# Mutations in a nanobody designed against proteasome assembly chaperone 3

The target was proteasome assembly chaperone 3 from Magnoliopsida.

Target sequence: MESLDANFPVRHRKVSLETKGNKTEIVICSYEDHILVIATQIGAMGTILHARKEEGMSVEPTFSVSVIFGKRDEPMMIATARRLIDHISSYVPSKTLVLSLGLKDHSSETLKEIVAAVIENRLW

Starting nanobody, numbered sequentially like the target: QLQLVESGGGLVQAGGSMRLSCAASGTISDYEVGWHRQAPGKQRELVAKILFDFITYDDSVKGRFTISRDNTKNTVYLQMNSLKVEDTAVYYCAAYNYAGSALRYWGQGTQVTVSS

Co-folded model of the target and the binder:
Amino acid sequence: MESLDANFPVRHRKVSLETKGNKTEIVICSYEDHILVIATQIGAMGTILHARKEEGMSVEPTFSVSVIFGKRDEPMMIATARRLIDHISSYVPSKTLVLSLGLKDHSSETLKEIVAAVIENRLW
Amino acid sequence: QLQLVESGGGLVQAGGSMRLSCAASGTISDYEVGWHRQAPGKQRELVAKILFDFITYDDSVKGRFTISRDNTKNTVYLQMNSLKVEDTAVYYCAAYNYAGSALRYWGQGTQVTVSS
């Protein structure tokens, strides 16, 4: 029987939740320069977003979010990434976020529960 | 170009309530909108912000203040309950597009004074 550690060589945490009858599997991985969050109801990556805290002269923090892959006019997915990078950067300002959302249900209820689960199970 | 106008400030007794409004010159549904405050001699600090259904509060105001938005009126509100003298500040509304660059729009501010 193989060790689970031998099959996934990065520091990670897994969470399952169910919202509106859809089971969501969440994986959080910590890399040196970024956090990877995968949330899937379909067993596939779906939309992939990148978010980062912007460096600059401003005294107030700003963030950028871009869609790397997938549909680009999904405001709630962009808002989800924005919320997560805002939280992550308050603890580890130098890390960026890669967010993969493979969802059937794009409702604000589901996205809010995903955000809450990620924050509760943070690796930062 | 988005313009923001705050209203609703004034003098209130400690323990009292007050509601601030931030009226925008255009559609705000695509903006993160927040309230900041600046007390004399202090740096401007976040009070609350809202982006769609995601709401964040500073710990000092949790349970006492409520942020909400009405997209049909392009207005964001800050309901302030159980006010303390320490809440005395100029309150500013600010917005930026959540998907865009660092650009942020600010209102002129409204004074809130809490007397003991």
């Amino acid at each position: 029987m193989e060790s689970l550690d031998a099959n996934f060589p990065v520091r990670h945490r897994k969470v399952s939740l169910e919202t509106k009858g859809n089971k969501t599997e969440i994986v959080i991985c910590s890399y040196e320069d970024h956090i990877l969050v995968i949330a899937t109801q379909i067993g596939a990556m779906g939309t992939i977003l990148h978010a980062r805290k912007e460096e600059g002269m401003s005294v107030e923090p700003t963030f950028s979010v871009s869609v790397i892959f997938g549909k680009r006019d999904e405001p709630m997915m962009i808002a989800t990434a924005r919320r997560l990078i805002d939280h992550i950067s308050s603890y580890v300002p130098s890390k960026t976020l890669v967010l993969s959302l493979g969802l059937k249900d794009h409702s604000s209820e589901t996205l809010k529960e995903i955000v809450a689960a990620v924050i509760e199970n943070r690796l930062w | 170009q988005l313009q923001l106008v705050e209203s609703g400030g004034g003098l209130v007794q400690a323990g009292g309530s007050m509601r601030l409004s931030c009226a925008a010159s255009g559609t705000i549904s695509d903006y993160e909108v927040g309230w900041h405050r600046q007390a004399p001699g202090k740096q401007r600090e976040l009070v609350a912000k809202i982006l769609f259904d995601f709401i964040t509060y500073d710990d000092s105001v949790k349970g006492r203040f409520t942020i909400s938005r009405d997209n049909t009126k392009n207005t964001v509100y800050l309901q302030m309950n159980s006010l303390k003298v320490e809440d005395t500040a100029v309150y500013y509304c600010a917005a930026y597009n959540y998907a865009g660059s660092a650009l942020r729009y600010w209102g002129q501010g409204t004074q809130v004074t809490v007397s003991s």

All structures and mutational effects were inferred from computational predictions rather than measured.

## Phe54Gln + Ala102Arg

In the starting nanobody, CDR2 residue Phe54 lay against target Ala79, Thr80, Arg83, Lys112 and Val115, while CDR3 residue Ala102 touched target Thr62. The double mutant greatly underperformed in silico and could not be placed reliably. Lost hydrophobic packing or crowding by arginine could have been responsible.

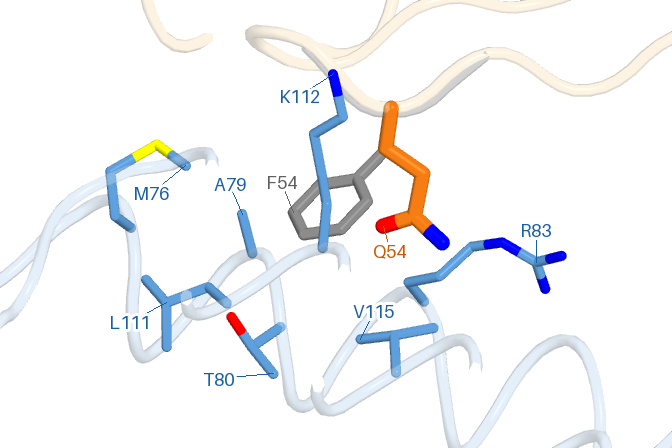
Phe54Gln overlaid on the earlier pose near target Ala79 and Val115 (old side chain gray, new orange, target blue). Throughout, dashed lines are the polar contacts of just the one model drawn; the text goes by what most predictions agree on, which may be fewer bonds.

## Asp53Glu + Tyr98Ile

Nanobody Asp53 hydrogen-bonded to target Ser108, and Tyr98 rested on target Ile78. This mutant was predicted to bind better and became the current lead. Glu53 kept the hydrogen bond, while Ile98 reached target Ile78, Ala79 and Arg82, suggesting a closer fit to that helix, although this comparison could not separate the mutations.

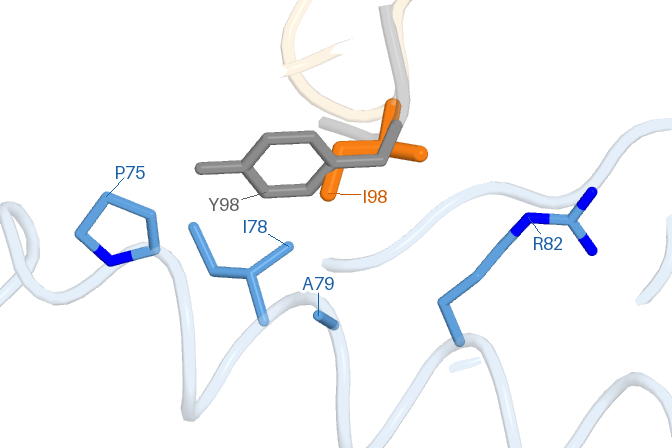
Tyr98Ile beside target Pro75, Ile78, Ala79 and Arg82.

## Phe54Leu

In the current lead, Phe54 bridged two target helices through Ala79, Thr80, Arg83, Leu111, Lys112 and Val115. Leucine was expected to reduce affinity sharply. It retained only target Ala79, Arg83 and Lys112, apparently being too small to fill the site.

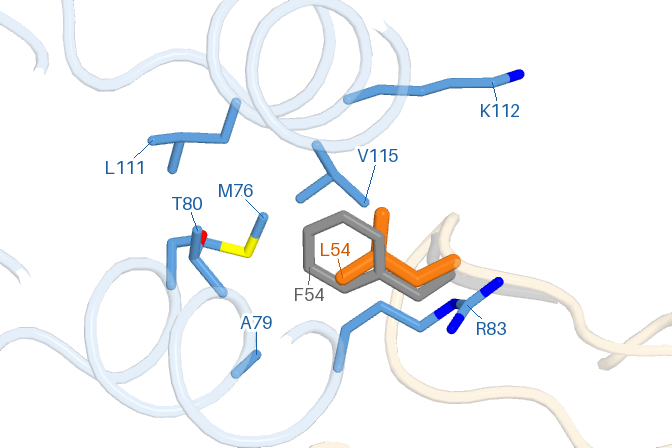
Phe54Leu among target Ala79, Arg83, Lys112 and Val115.

## Arg104Gln

CDR3 residue Arg104 hydrogen-bonded to Ser58 and the Glu60 backbone in a target loop. Glutamine was predicted to be harmless but was not adopted. It kept the Ser58 bond, and nanobody His36 met target Glu60, perhaps offsetting the lost contacts.

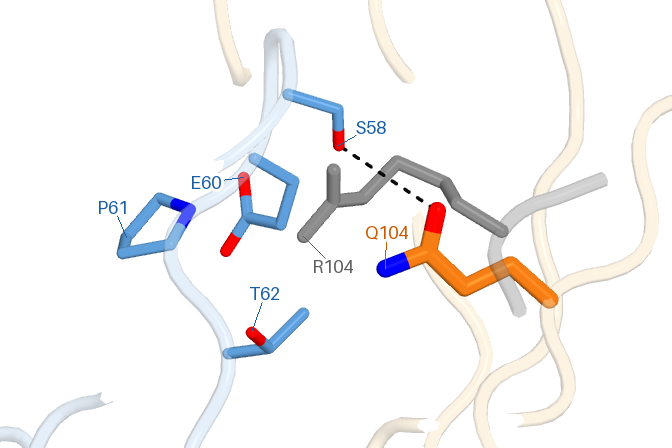
Arg104Gln near target Ser58 and Glu60.

## Glu53Arg

This mutation reversed the charge of nanobody Glu53, which hydrogen-bonded to target Ser108. It was predicted to destabilize the complex severely, and no reliable binding mode emerged. Repulsion from nearby target Lys112 was a plausible cause.

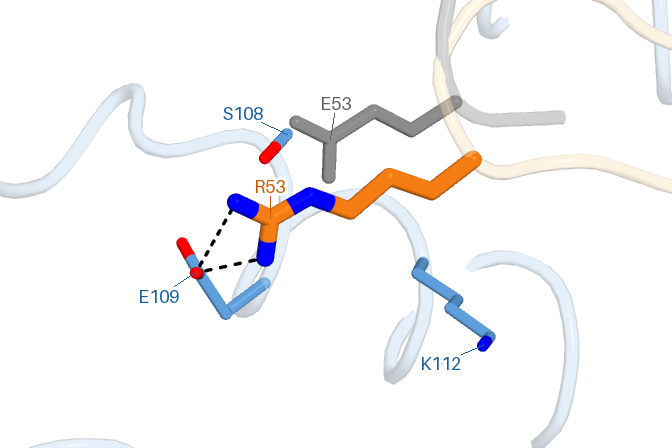
Glu53Arg with target Ser108, Glu109 and Lys112.

## Glu53Asp

Nanobody Glu53, the partner of target Ser108, was next returned to aspartate. Predicted binding was essentially unchanged, and the current lead kept glutamate. Aspartate preserved the hydrogen bond and touched target Lys112. Since either acid served, the earlier gain probably came from Tyr98Ile.

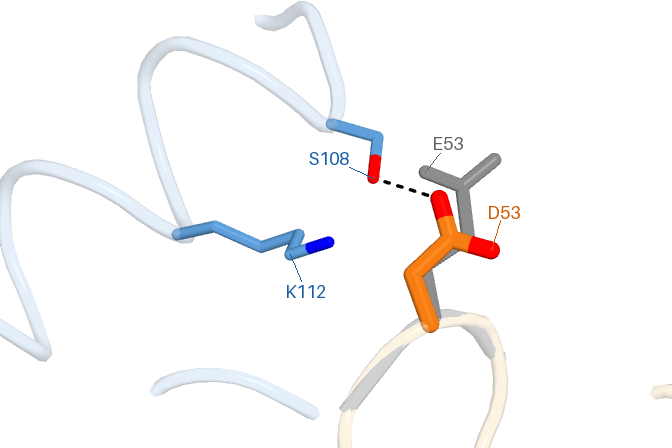
Glu53Asp with target Ser108 and Lys112.

## Gly100Asn

Gly100 in CDR3 had no consistent contact with the target. The asparagine mutant outperformed the current lead in silico and replaced it. Asn100 only grazed target Phe63 and Ser64, but its neighbors Ala99 and Ser101 gained backbone-to-backbone hydrogen bonds with target Val65 and Phe63, respectively. Replacing flexible glycine may have favored a loop shape that paired with this strand.

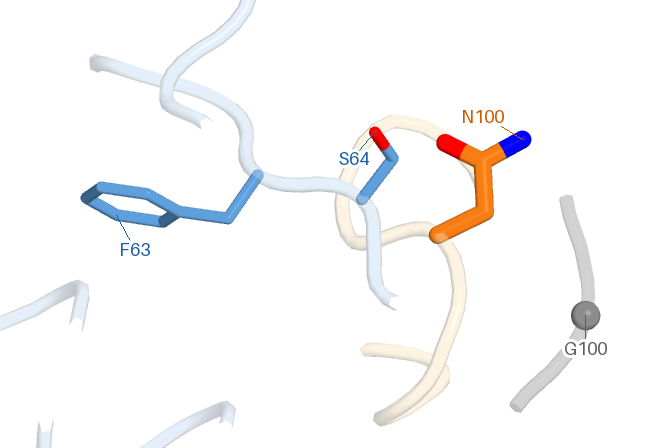
Gly100Asn near target Phe63 and Ser64, with the earlier nanobody overlaid on the new pose.

## Phe52Val

CDR2 residue Phe52 sat on Pro75, Met76 and Ala79 of a target helix. Valine was expected to enhance affinity greatly and was carried forward. It touched the same residues, while nanobody Leu51 gained contact with target Arg83, and Glu53 added packing against target Met76 and a backbone hydrogen bond to target Lys112. The smaller side chain probably let CDR2 settle closer.

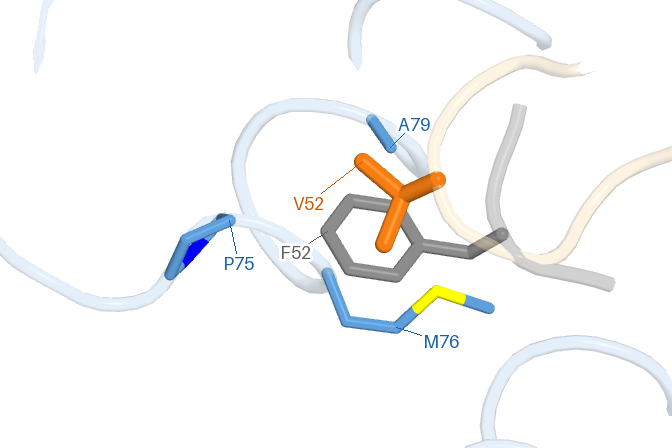
Phe52Val against target Pro75, Met76 and Ala79.

## Phe54Asp

Nanobody Phe54 now contacted target Met76, Ala79, Thr80, Arg83, Lys112 and Val115. With aspartate there, the mutant was predicted to bind far worse. Asp54 formed a salt bridge with target Arg83 and touched Lys112, but nanobody Glu32 lost its salt bridge to target Arg82. An ion pair evidently could not replace the ring's broad nonpolar surface.

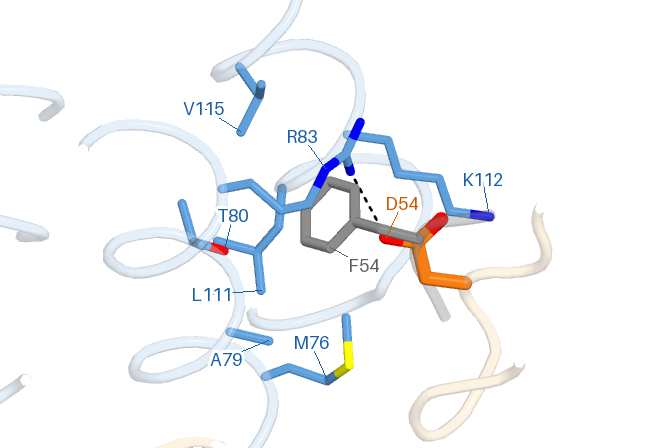
Phe54Asp among target Met76, Arg83, Lys112 and Val115.

## Ser101Thr

Nanobody Ser101 hydrogen-bonded to the target Phe63 backbone through both its main chain and its hydroxyl. Threonine made no appreciable difference in silico, so serine stayed. Both bonds persisted, presumably because threonine also offers a hydroxyl on a short side chain.

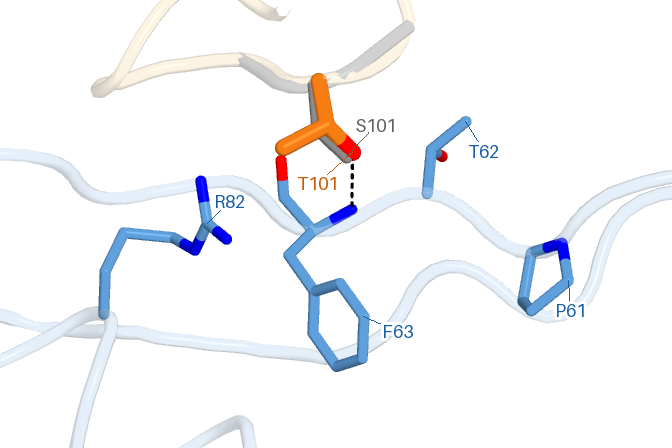
Ser101Thr beside target Thr62 and Phe63.

## Leu51Met + Tyr96Phe

Nanobody Leu51 lay against target Ala79, Arg82 and Arg83, and Tyr96 touched and hydrogen-bonded to target Glu60. Together the mutations were predicted to be harmful. Met51 kept leucine's partners, whereas Phe96 left Glu60 and merely brushed target Arg82. The missing hydroxyl was a possible cause, but neither mutation was tested alone.

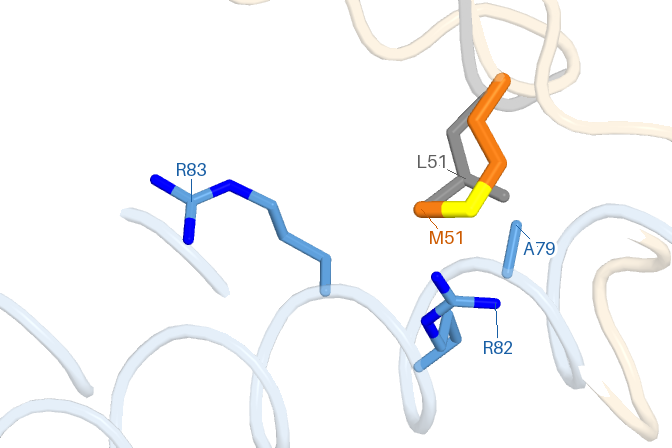
Leu51Met against target Ala79, Arg82 and Arg83.

## Val52Asp

Nanobody Val52 covered target Pro75, Met76 and Ala79. A large loss of affinity was predicted for aspartate. It hydrogen-bonded to target Ser108 and still touched Met76 but abandoned Pro75 and Ala79, suggesting that this nonpolar patch accommodated a charge poorly.

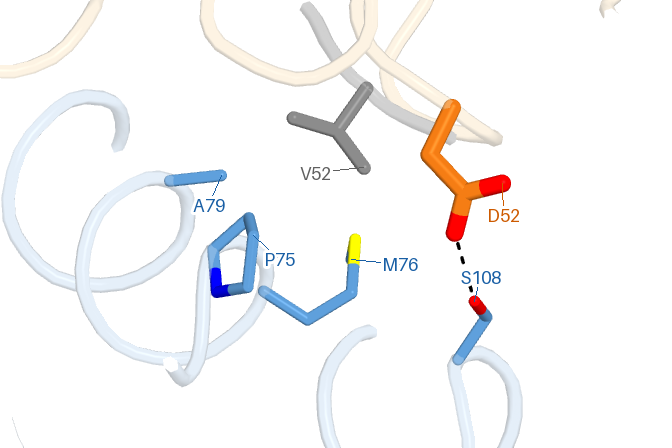
Val52Asp with target Pro75, Met76, Ala79 and Ser108.

## Ala99Tyr + Arg104Thr

Nanobody Ala99 paired with the target Val65 backbone, while Arg104 made a hydrogen bond to target Ser58 and a salt bridge to Glu60. The mutant underperformed in silico. Tyr99 kept the pairing, touched target Ile78 and bonded to the target Arg72 backbone, but Thr104 made no lasting contact. Losses at the target loop may have outweighed the additions.

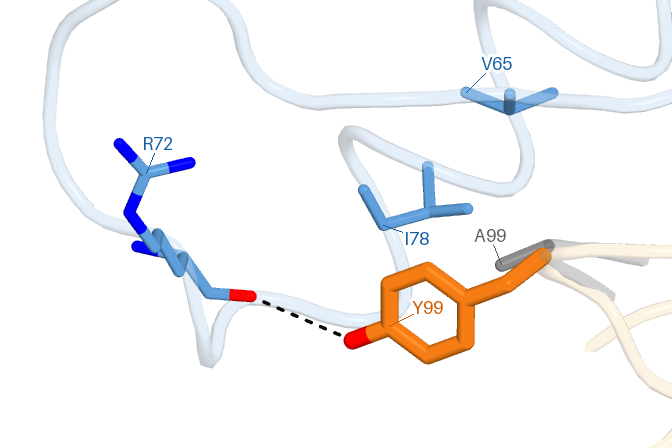
Ala99Tyr near target Val65, Arg72 and Ile78.

## Leu51Tyr

Tyrosine replaced nanobody Leu51, which contacted target Ala79, Arg82 and Arg83. The mutation was predicted to destabilize the complex strongly. Tyr51 traded target Arg83 for Ile78, and nanobody Glu53 and Tyr96 lost hydrogen bonds to target Lys112 and Glu60, respectively. The larger ring probably displaced the neighboring loops.

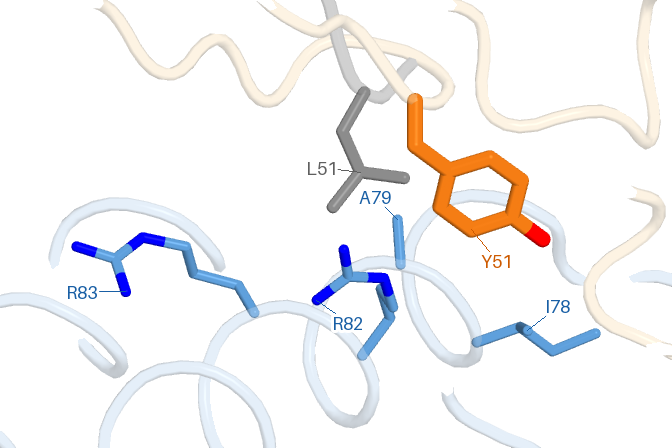
Leu51Tyr beside target Ile78, Ala79, Arg82 and Arg83.

## Val52Met + Ser101Gln

Nanobody Val52 rested on target Pro75, Met76 and Ala79, and Ser101 bonded to target Phe63. This mutant was predicted to bind much worse. Met52 kept valine's partners, but Gln101 left Phe63 for target Ser64 and the Val65 backbone. The contacts gained with Phe52Val also disappeared, so both CDR2 crowding and disturbed strand pairing may have contributed.

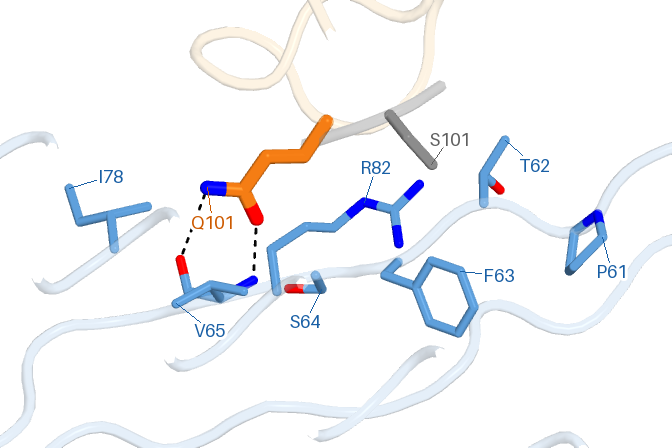
Ser101Gln along target Phe63, Ser64 and Val65.

## Ser101Tyr

Nanobody Ser101, bonded to the target Phe63 backbone, was then enlarged to tyrosine. The change was predicted to be very harmful. Tyr101 kept the main-chain pairing, touched target Thr62, Phe63 and Arg82, and hydrogen-bonded to Arg82. However, serine's hydroxyl bond to Phe63 was gone and nanobody Ala102 lost Thr62, suggesting that a close fit mattered more than added contacts.

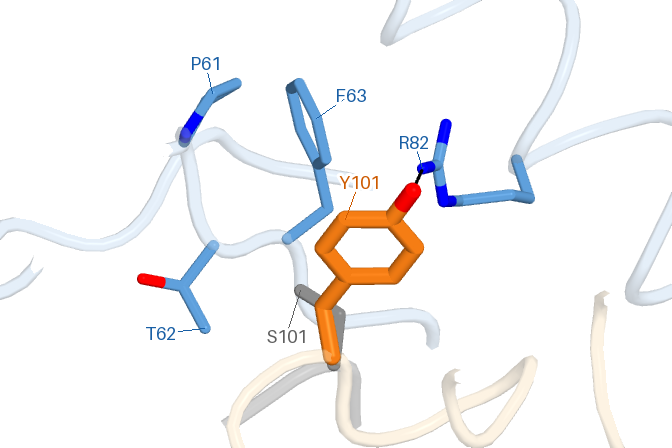
Ser101Tyr with target Thr62, Phe63 and Arg82.

## Val52Leu + Arg104Glu

Nanobody Val52 contacted target Pro75, Met76 and Ala79, while Arg104 engaged target Ser58 and Glu60. The pair was expected to reduce affinity greatly. Leu52 occupied the same patch, but adjacent Glu53 lost its bond to target Ser108, and Glu104 scarcely reached Ser58. Leucine's extra bulk, repulsion between Glu104 and target Glu60, or both could have been responsible.

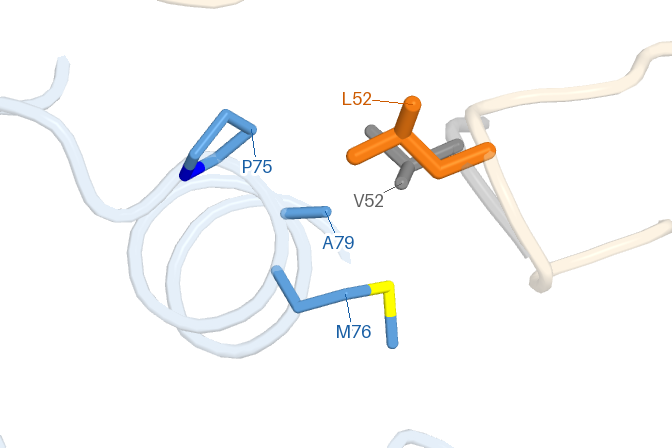
Val52Leu against target Pro75, Met76 and Ala79.

## Ser101Arg + Ala102Gly

Nanobody Ser101 and Ala102 held the target strand at Phe63 and Thr62. In silico, the mutant underperformed by a wide margin. Arg101 instead formed a salt bridge with target Glu54, close to the like-charged target Arg52, and Gly102 barely met Thr62. Nanobody Tyr96 and Ile98 lost target Glu60 and Pro75, respectively, suggesting that CDR3 had shifted.

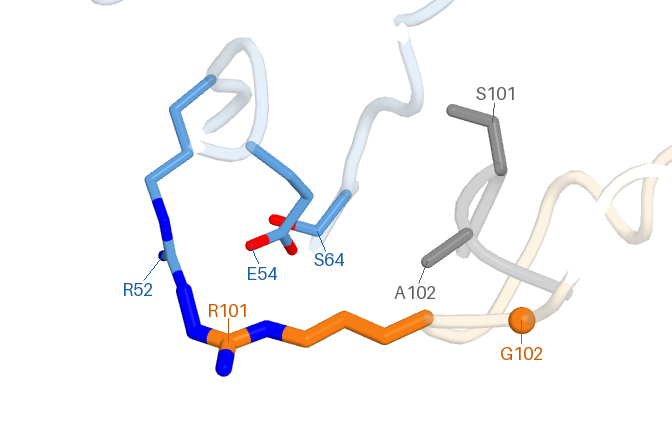
Ser101Arg + Ala102Gly near target Arg52, Glu54 and Ser64, with the earlier nanobody overlaid on the new pose.

## Lys49Phe + Phe54Met

Nanobody Lys49 formed a salt bridge with target Asp86, and Phe54 spanned the two target helices. The mutant was predicted to bind far worse, and its placement was too uncertain to assign contacts. Removing either the charge or the ring at position 54 could have caused the decline.

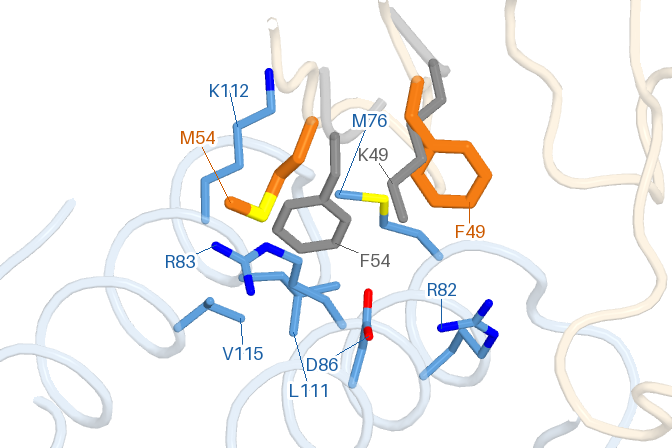
Lys49Phe + Phe54Met overlaid on the earlier pose near target Arg83, Asp86, Lys112 and Val115.

## The final design and the target's preferences

The best design carried Phe52Val + Asp53Glu + Tyr98Ile + Gly100Asn. It far outperformed the starting nanobody in silico, and its interface was predicted with confidence.

Final sequence: QLQLVESGGGLVQAGGSMRLSCAASGTISDYEVGWHRQAPGKQRELVAKILVEFITYDDSVKGRFTISRDNTKNTVYLQMNSLKVEDTAVYYCAAYNIANSALRYWGQGTQVTVSS

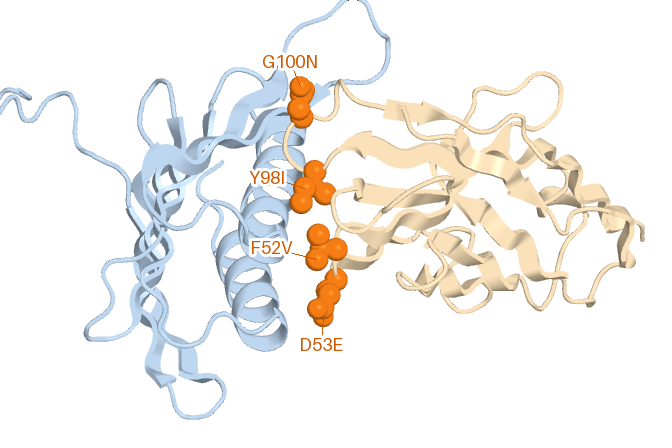
The final complex, with the target pale blue, the nanobody pale orange and the mutated side chains as orange spheres.

On the target helices, the predictions favored hydrophobic nanobody side chains of particular sizes: aromatic Phe54 between the helices, compact Val52 on target Pro75, Met76 and Ala79, Leu51 beside it, and Ile98 on target Pro75 and Ile78. They also favored either acid at nanobody position 53, facing target Ser108. Nanobody Glu32 and Lys49 formed salt bridges with target Arg82 and Asp86, although neither was tested alone.

Along the target strand, the predictions favored backbone pairing by CDR3, supported by Asn100 and a small hydroxyl-bearing residue at position 101. Nanobody Tyr96 and Arg104 engaged the target loop at Ser58 and Glu60, with glutamine tolerated at position 104.

The nanobody changes that the predictions most clearly disfavored were aspartate at position 52 or 54, leucine at 54, arginine at 53 and tyrosine at 51 or 101. New contacts did not appear to compensate when helix packing or strand pairing was disturbed.